A histidine on a β-strand, the middle member of the triad that gives the HIT family its name, marked the site studied here. The target was a HIT domain-containing protein from Chloroflexota, possibly a single domain of it, and the binder was a 64-residue minibinder. All structures and outcomes below were computed, not measured, and real binding may differ.

Target sequence: MISGKVEANFVYQSDEVVAFLSEEQPNPYKVVVAPRKHIETIYDLDDQLAACIFQATVHVARAIRRASNCPGLSLVQANGHAAQQRVRHFHLHLLPRFPHDTALGRVFLRWEGCPAERSELERLAADLHAQLSHQSHSC

Starting binder sequence: SRREKRRLIKEIRELAEKLKKAGNTDYAEGLDYDEFDEDELEDVIASLKFALIIVQANQQRKQQ

This is the structural model for those sequences.
């Protein structure tokens, strides 16, 4: 891993919301959805931004299901230190789930898995883009 | 470990420099990272990486 470099694979963008593959992929196609505006917790969301975030989440969730054929999906969002919020910018994890996986615990624990290879992240993003290519939605 | 903390602090400085070049100077200035433990340093790194992702997304929108 090259220290200090950030490579983002965006799969959905609107005027208010972005979605991108997380650097670590406990299961393939794990995506993060976040507002462009700096909002730290759910308590700071206004109703319109909350709606924009969840509409984007639904679109991305459908793309994840089609691309991964996952039988389940966990949505995870933490607010405050006691909930183990590490990044002080509101973000919602969309985590594909498979029977007997350990992926959900890894969202809550300080997991030090290796970042996915750049080429793999690009492939995952391309798959999600293909599923989203005809679903333009402005909030 | 002191060696791991030095690696983490170096990464923080590199990420903060990238944010500074993008016009965001609020991170890392004036902070004494020598007083942070490794978990705190990793949380700073995660926050800086997240900030850079948002900056990248916002720059892409402006260039459209």

That histidine, H91, formed a pocket with target F20, V32, A34, V87 and H89, which held F50 from the binder's second helix. Further along the helix, I53 and A57 lay against a nonpolar patch around target F10, while earlier in it D39 and D43 paired with target arginines. Each variant was compared with the reference, the best design up to that point.

## Variant 1: K49E

K49E left predicted affinity essentially unchanged. Binder K49 had formed a salt bridge with target E23, whereas the glutamate only grazed target I2. Elsewhere, binder S47 gained a hydrogen bond to the target's R88 backbone and binder I54 met target R36. The salt bridge was either worth little or offset by these gains. The starting design remained the reference.

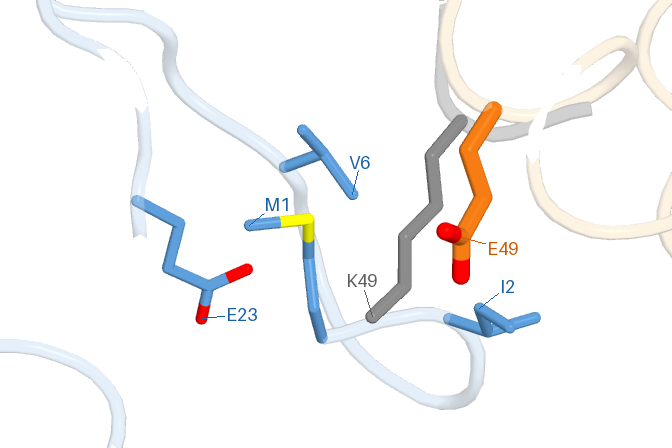
K49E with target M1, I2, V6 and E23, showing the old side chain in gray, the new one in orange and target residues in blue. Only one of the repeated predictions is pictured each time, with dashes for its possible hydrogen bonds; the discussion ignores those that don't recur across predictions.

## Variant 2: E14P/F50M/I53R

E14P/F50M/I53R was strongly disfavored by the calculation and was not kept. No reliable bound arrangement emerged. Binder F50 had filled the histidine pocket, I53 had covered target V6, A8, F10 and F20, and E14 had made no persistent contact. Removing the ring, placing a charge on a nonpolar patch and putting proline in the first helix could each have done harm.

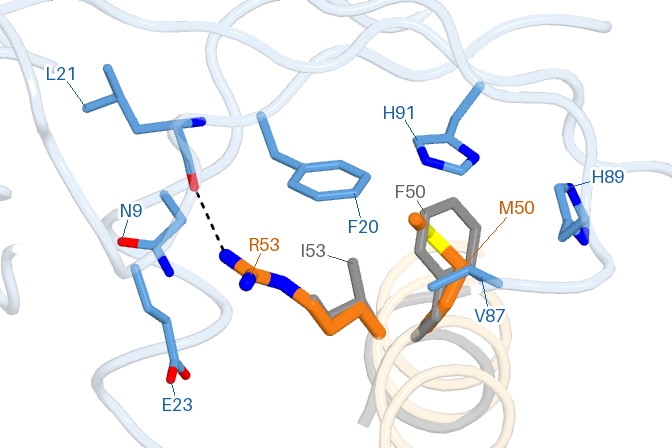
F50M and I53R with target F20, E23, V87, H89 and H91.

## Variant 3: K18Q/E29R/S47T

K18Q/E29R/S47T outperformed the starting design in silico and became the reference. Binder S47 had only brushed the target's R86–R88 loop, but T47 hydrogen-bonded to the backbone of R86 and R88 and rested against R88. Threonine keeps the hydroxyl and adds a methyl group, which may have improved the fit, although its contribution was not isolated.

At binder position 18, the hydrogen bond to the target's G4 backbone gave way to slight contact with S3 and K5, and position 29 had no lasting contact before or after. Binder Y27 gained a hydrogen bond to target H38, binder I54 met target R36, and K49 lost its salt bridge.

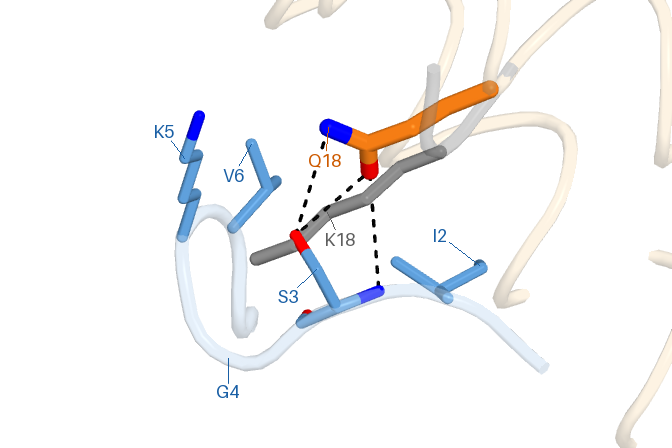
K18Q with target S3, G4, K5 and V6.

## Variant 4: K49E

On the new reference, K49E made no appreciable difference to predicted binding and was set aside. The binder's lysine had now been lying against target V6, and the glutamate lay against target M1 instead. With charge reversal tolerated in both backgrounds, this position appeared indifferent to the sign of its charge.

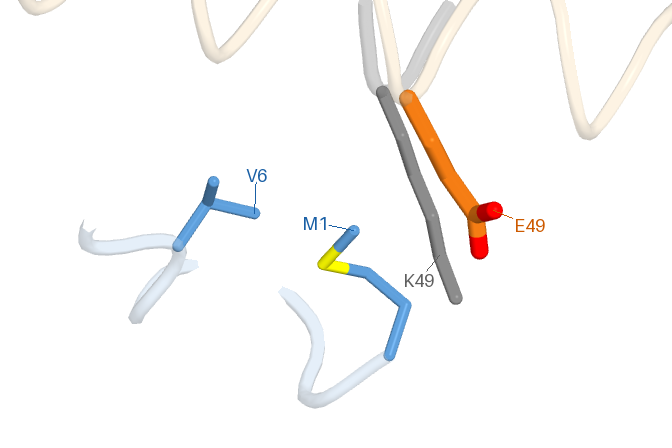
K49E with target M1 and V6.

## Variant 5: D39E/F50L/Q56K

D39E/F50L/Q56K was predicted to weaken binding, so the reference stood. Binder E39 preserved the salt bridge to target R110. L50 still touched target F20, V87, H89 and H91 but no longer reached V32 or A34, suggesting an underfilled pocket. K56 gave up the glutamine's hydrogen bond to the target's A8 backbone and most of its contact with F10. Either loss could have mattered, and a new contact between binder T47 and target V87 did not compensate.

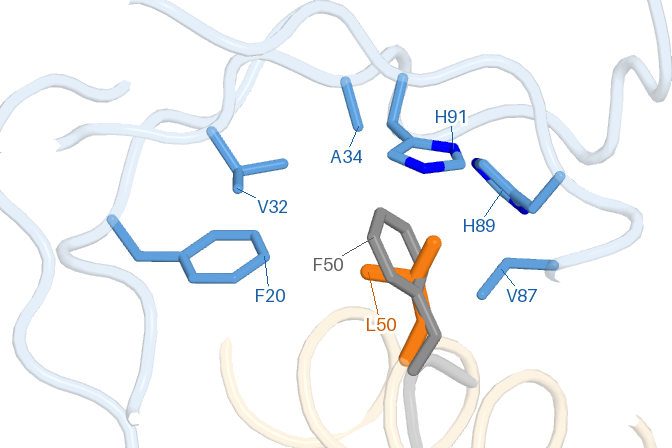
F50L with target F20, V32, A34, V87, H89 and H91.

## Variant 6: D26A/T47L/A57V

Predicted affinity fell sharply with D26A/T47L/A57V, which gave no dependable model of the complex and was discarded. Binder D26 had only skimmed target H38. Leucine at 47 removed the hydroxyl available to the target's loop backbone. Binder A57 had sat against target F10 with its backbone hydrogen-bonded to R36, an approach that may have left no room for valine. These possible causes could not be separated.

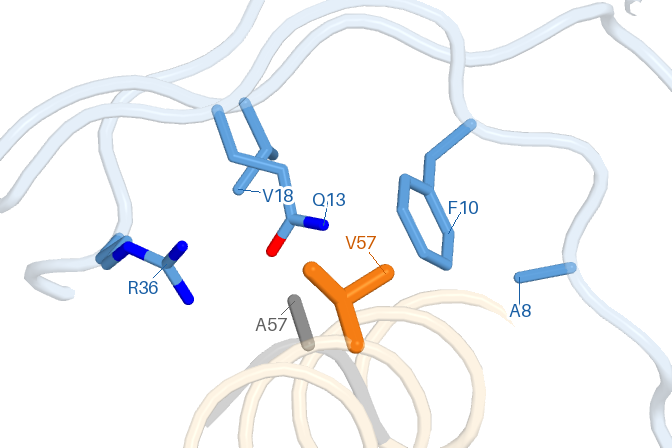
A57V with target A8, F10, Q13, V18 and R36.

## Variant 7: Q56I

Q56I was expected to enhance affinity and was carried forward. Binder Q56 had touched target F10 and hydrogen-bonded to the A8 backbone, and isoleucine kept only the F10 contact. Because this change came alone, the gain belonged to it. A hydrocarbon side chain beside the aromatic ring was apparently worth more than a hydrogen bond for which water could compete.

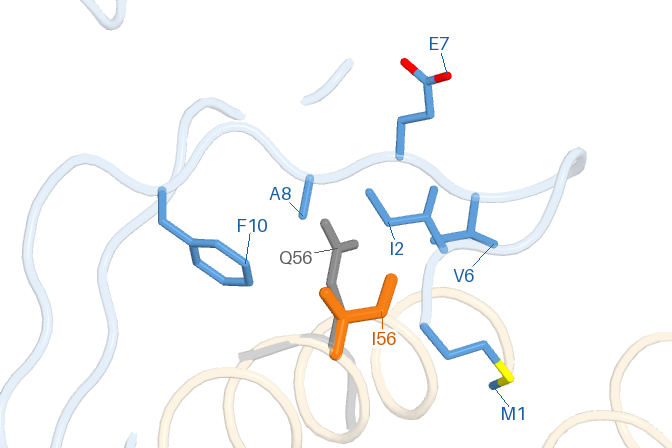
Q56I with target I2, V6, A8 and F10.

## Variant 8: I53L

I53L underperformed the reference in silico and was not adopted. Leucine at this binder position retained target V6, A8 and F20 but lost F10. The two side chains are isomers, so the difference probably lay in shape: isoleucine branches closer to the backbone and could reach both target phenylalanines.

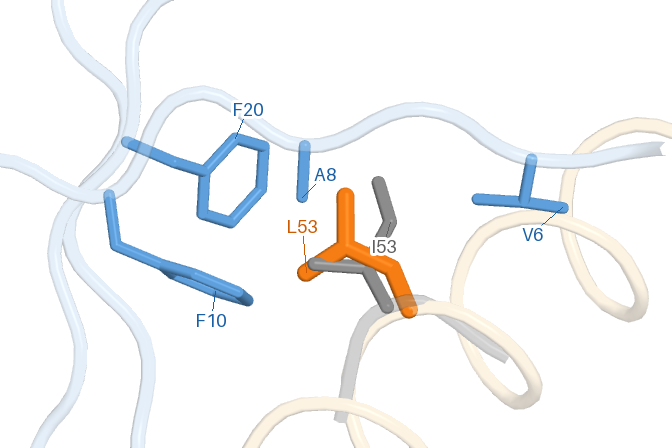
I53L with target V6, A8, F10 and F20.

## Variant 9: D43E/I53L/I54V

The calculation heavily disfavored D43E/I53L/I54V, leaving the reference in place and the binding mode unresolved. Binder D43 had formed salt bridges with target R86 and R110, and I54 had leaned on target R36 and H89. I53L had been less costly alone, so lengthening the acid or shortening residue 54 presumably added to the damage, even though charge and nonpolar character were conserved.

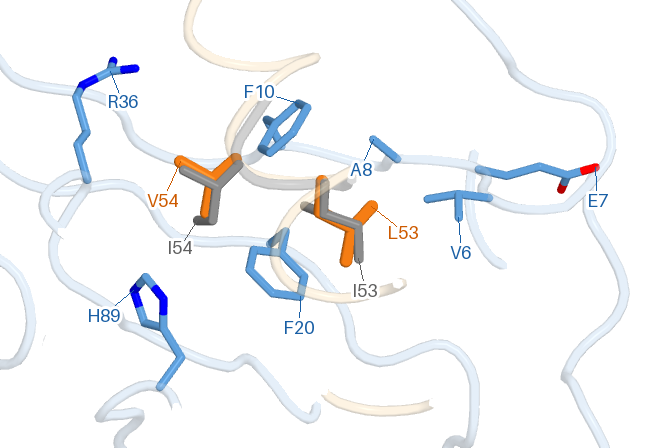
I53L and I54V with target V6, A8, F10, F20, R36 and H89.

## Variant 10: L31E/Q59E/R61K

L31E/Q59E/R61K was predicted to strengthen binding and became the reference. Binder L31 had made no persistent contact, whereas E31 formed a salt bridge with target R88. K61 kept the arginine's hydrogen bond to the backbone of target D15 and added packing and a salt bridge with that residue, while remaining near the like charge of target R36. Binder position 59 stayed clear of the target. The new charge pairs were plausible sources of the gain, but neither was tested alone.

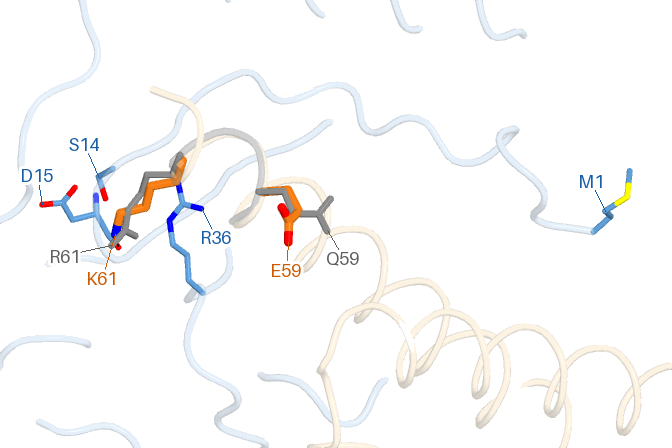
R61K and Q59E with target M1, S14, D15 and R36.

## Variant 11: E42R

With E42R, predicted affinity held about level, and the reference was retained. Binder E42 had made only glancing contact with target R110, and the arginine had no stable partner. Unlike the neighboring D39 and D43, this acid had not been paired with R110, which probably explained why reversing it mattered so little.

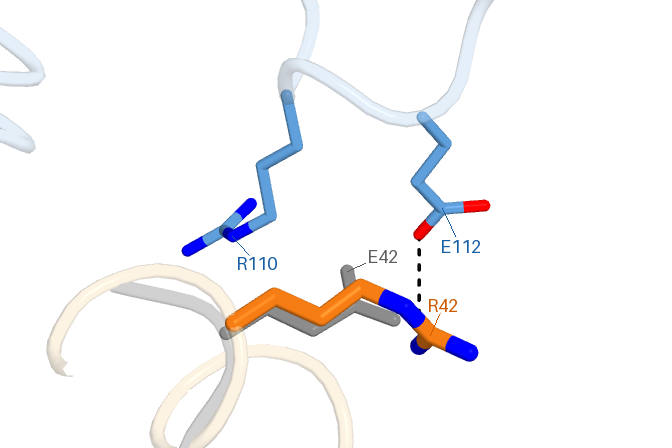
E42R with target R110 and E112.

## Variant 12: Q60Y

Q60Y was expected to reduce affinity and was dropped. Binder Q60 had both touched target F10 and hydrogen-bonded to target Q13, while tyrosine kept only the F10 contact. In contrast to position 56, this position seemed to benefit from a polar amide, because it lay where the nonpolar patch met a hydrogen-bonding partner.

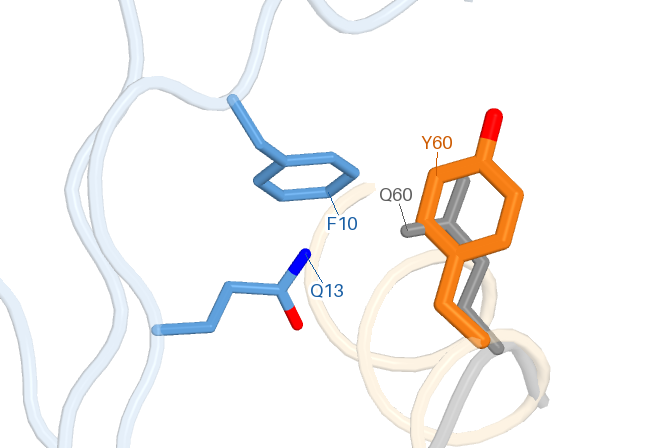
Q60Y with target F10 and Q13.

## Variant 13: E11I/Q18M/F50I

E11I/Q18M/F50I underperformed by a wide margin in silico and was not kept. Binder positions 11 and 18 had little or no target contact before or after. I50 still touched target F20, V32 and H91 but lost A34, V87 and H89. Packing also disappeared between binder D39 and target R110, and between binder Q60 and target F10, despite small gains at binder T47, K49 and N58. Poor filling of the pocket was the likeliest cause, though F50 was never changed alone.

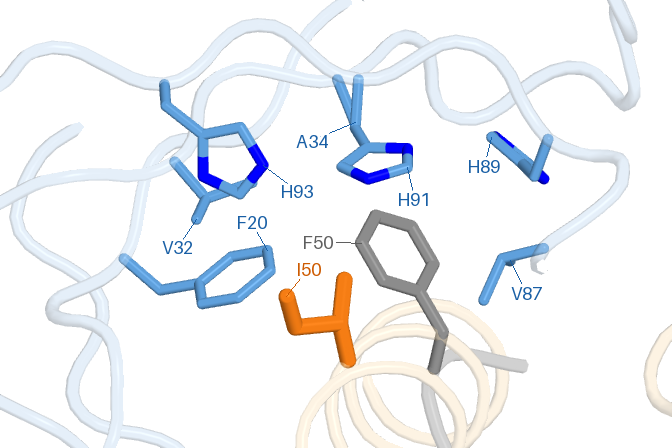
F50I with target F20, V32, A34, V87, H89 and H91.

## Variant 14: D26N

The calculation was indifferent to D26N, and the reference stayed. In the binder's loop, D26 had come to rest against target H38, and asparagine touched it only lightly. Neither the charge nor the closeness of this contact appeared important.

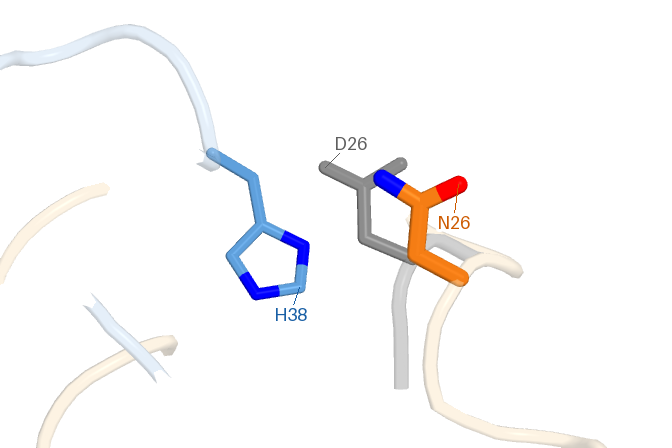
D26N with target H38.

## Variant 15: L15D

L15D was roughly neutral for predicted binding and was not carried forward. Binder L15, in the first helix, had no lasting target contact, and the aspartate just reached target G4. Binder I53 lost its contact with target A8 without evident cost. The tolerance was consistent with the first helix lying at the margin of the interface.

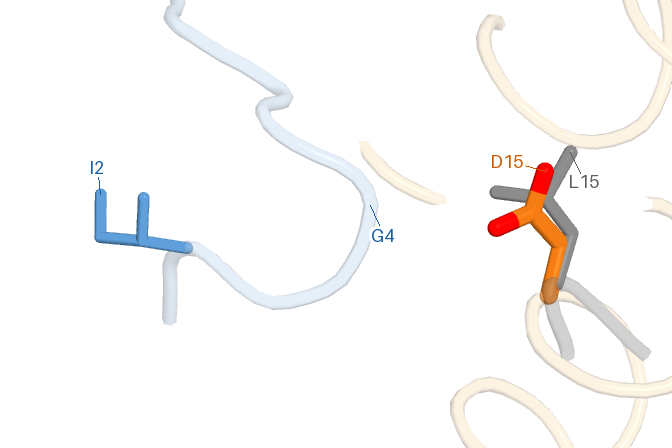
Binder change L15D with target I2 and G4.

## Variant 16: Y27H

Predicted affinity increased with Y27H, which became the reference. Binder Y27 had packed against target H38 and hydrogen-bonded to H38 and H89. Histidine gave up those hydrogen bonds, kept the H38 packing and added contact with target R88. The smaller ring may have fitted better between these residues, although the contacts alone did not clearly explain the gain.

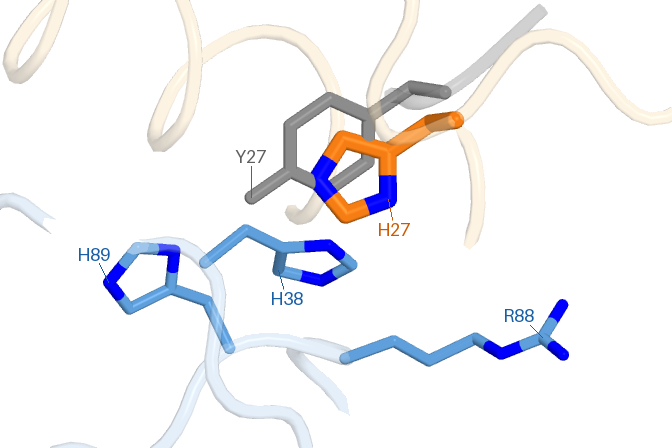
Y27H with target H38, R88 and H89.

## The resulting design

The best design overall carried K18Q/Y27H/E29R/L31E/S47T/Q56I/Q59E/R61K. It far outperformed the starting design in silico, and its interface was predicted with confidence.

Final binder sequence: SRREKRRLIKEIRELAEQLKKAGNTDHARGEDYDEFDEDELEDVIATLKFALIIVIANEQKKQQ

In this model, binder R29 formed a salt bridge with target E40, though near the like charge of target R88, and binder I56 also reached target I2. The salt bridges seen earlier for binder E31 and K61 were no longer evident, so their importance remained uncertain.

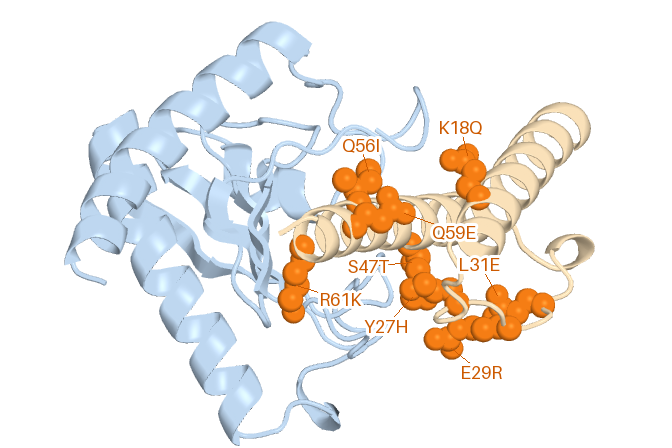
The final complex, with the target in pale blue, the binder in pale orange and side chains that differ from the start as orange spheres.

## What the predictions favored

The predictions favored a helix with closely fitted nonpolar side chains at its center. Phenylalanine at binder position 50 filled the pocket around target H91, and every variant that replaced it fared worse, although always alongside other changes. Beside target F10, single changes supported isoleucine over leucine at binder position 53, isoleucine over glutamine at 56, and glutamine over tyrosine at 60. Binder I54 and the small A57 completed this face, on less direct evidence.

Around that center, the favored design placed aspartates at 39 and 43 against target R110 and R86, threonine at 47 against the target's R86–R88 backbone, histidine at 27 by target H38 and R88, and lysine at 61 by target D15. Binder positions 15, 26, 42 and 49 tolerated changes of charge. The calculations argued against aliphatic replacements for F50, reshaping I53 and removing the amide at 60. More tentatively, they disfavored charge on the nonpolar patch, proline within a helix, added bulk at 47 or 57, and altered side-chain length at 43 or 54.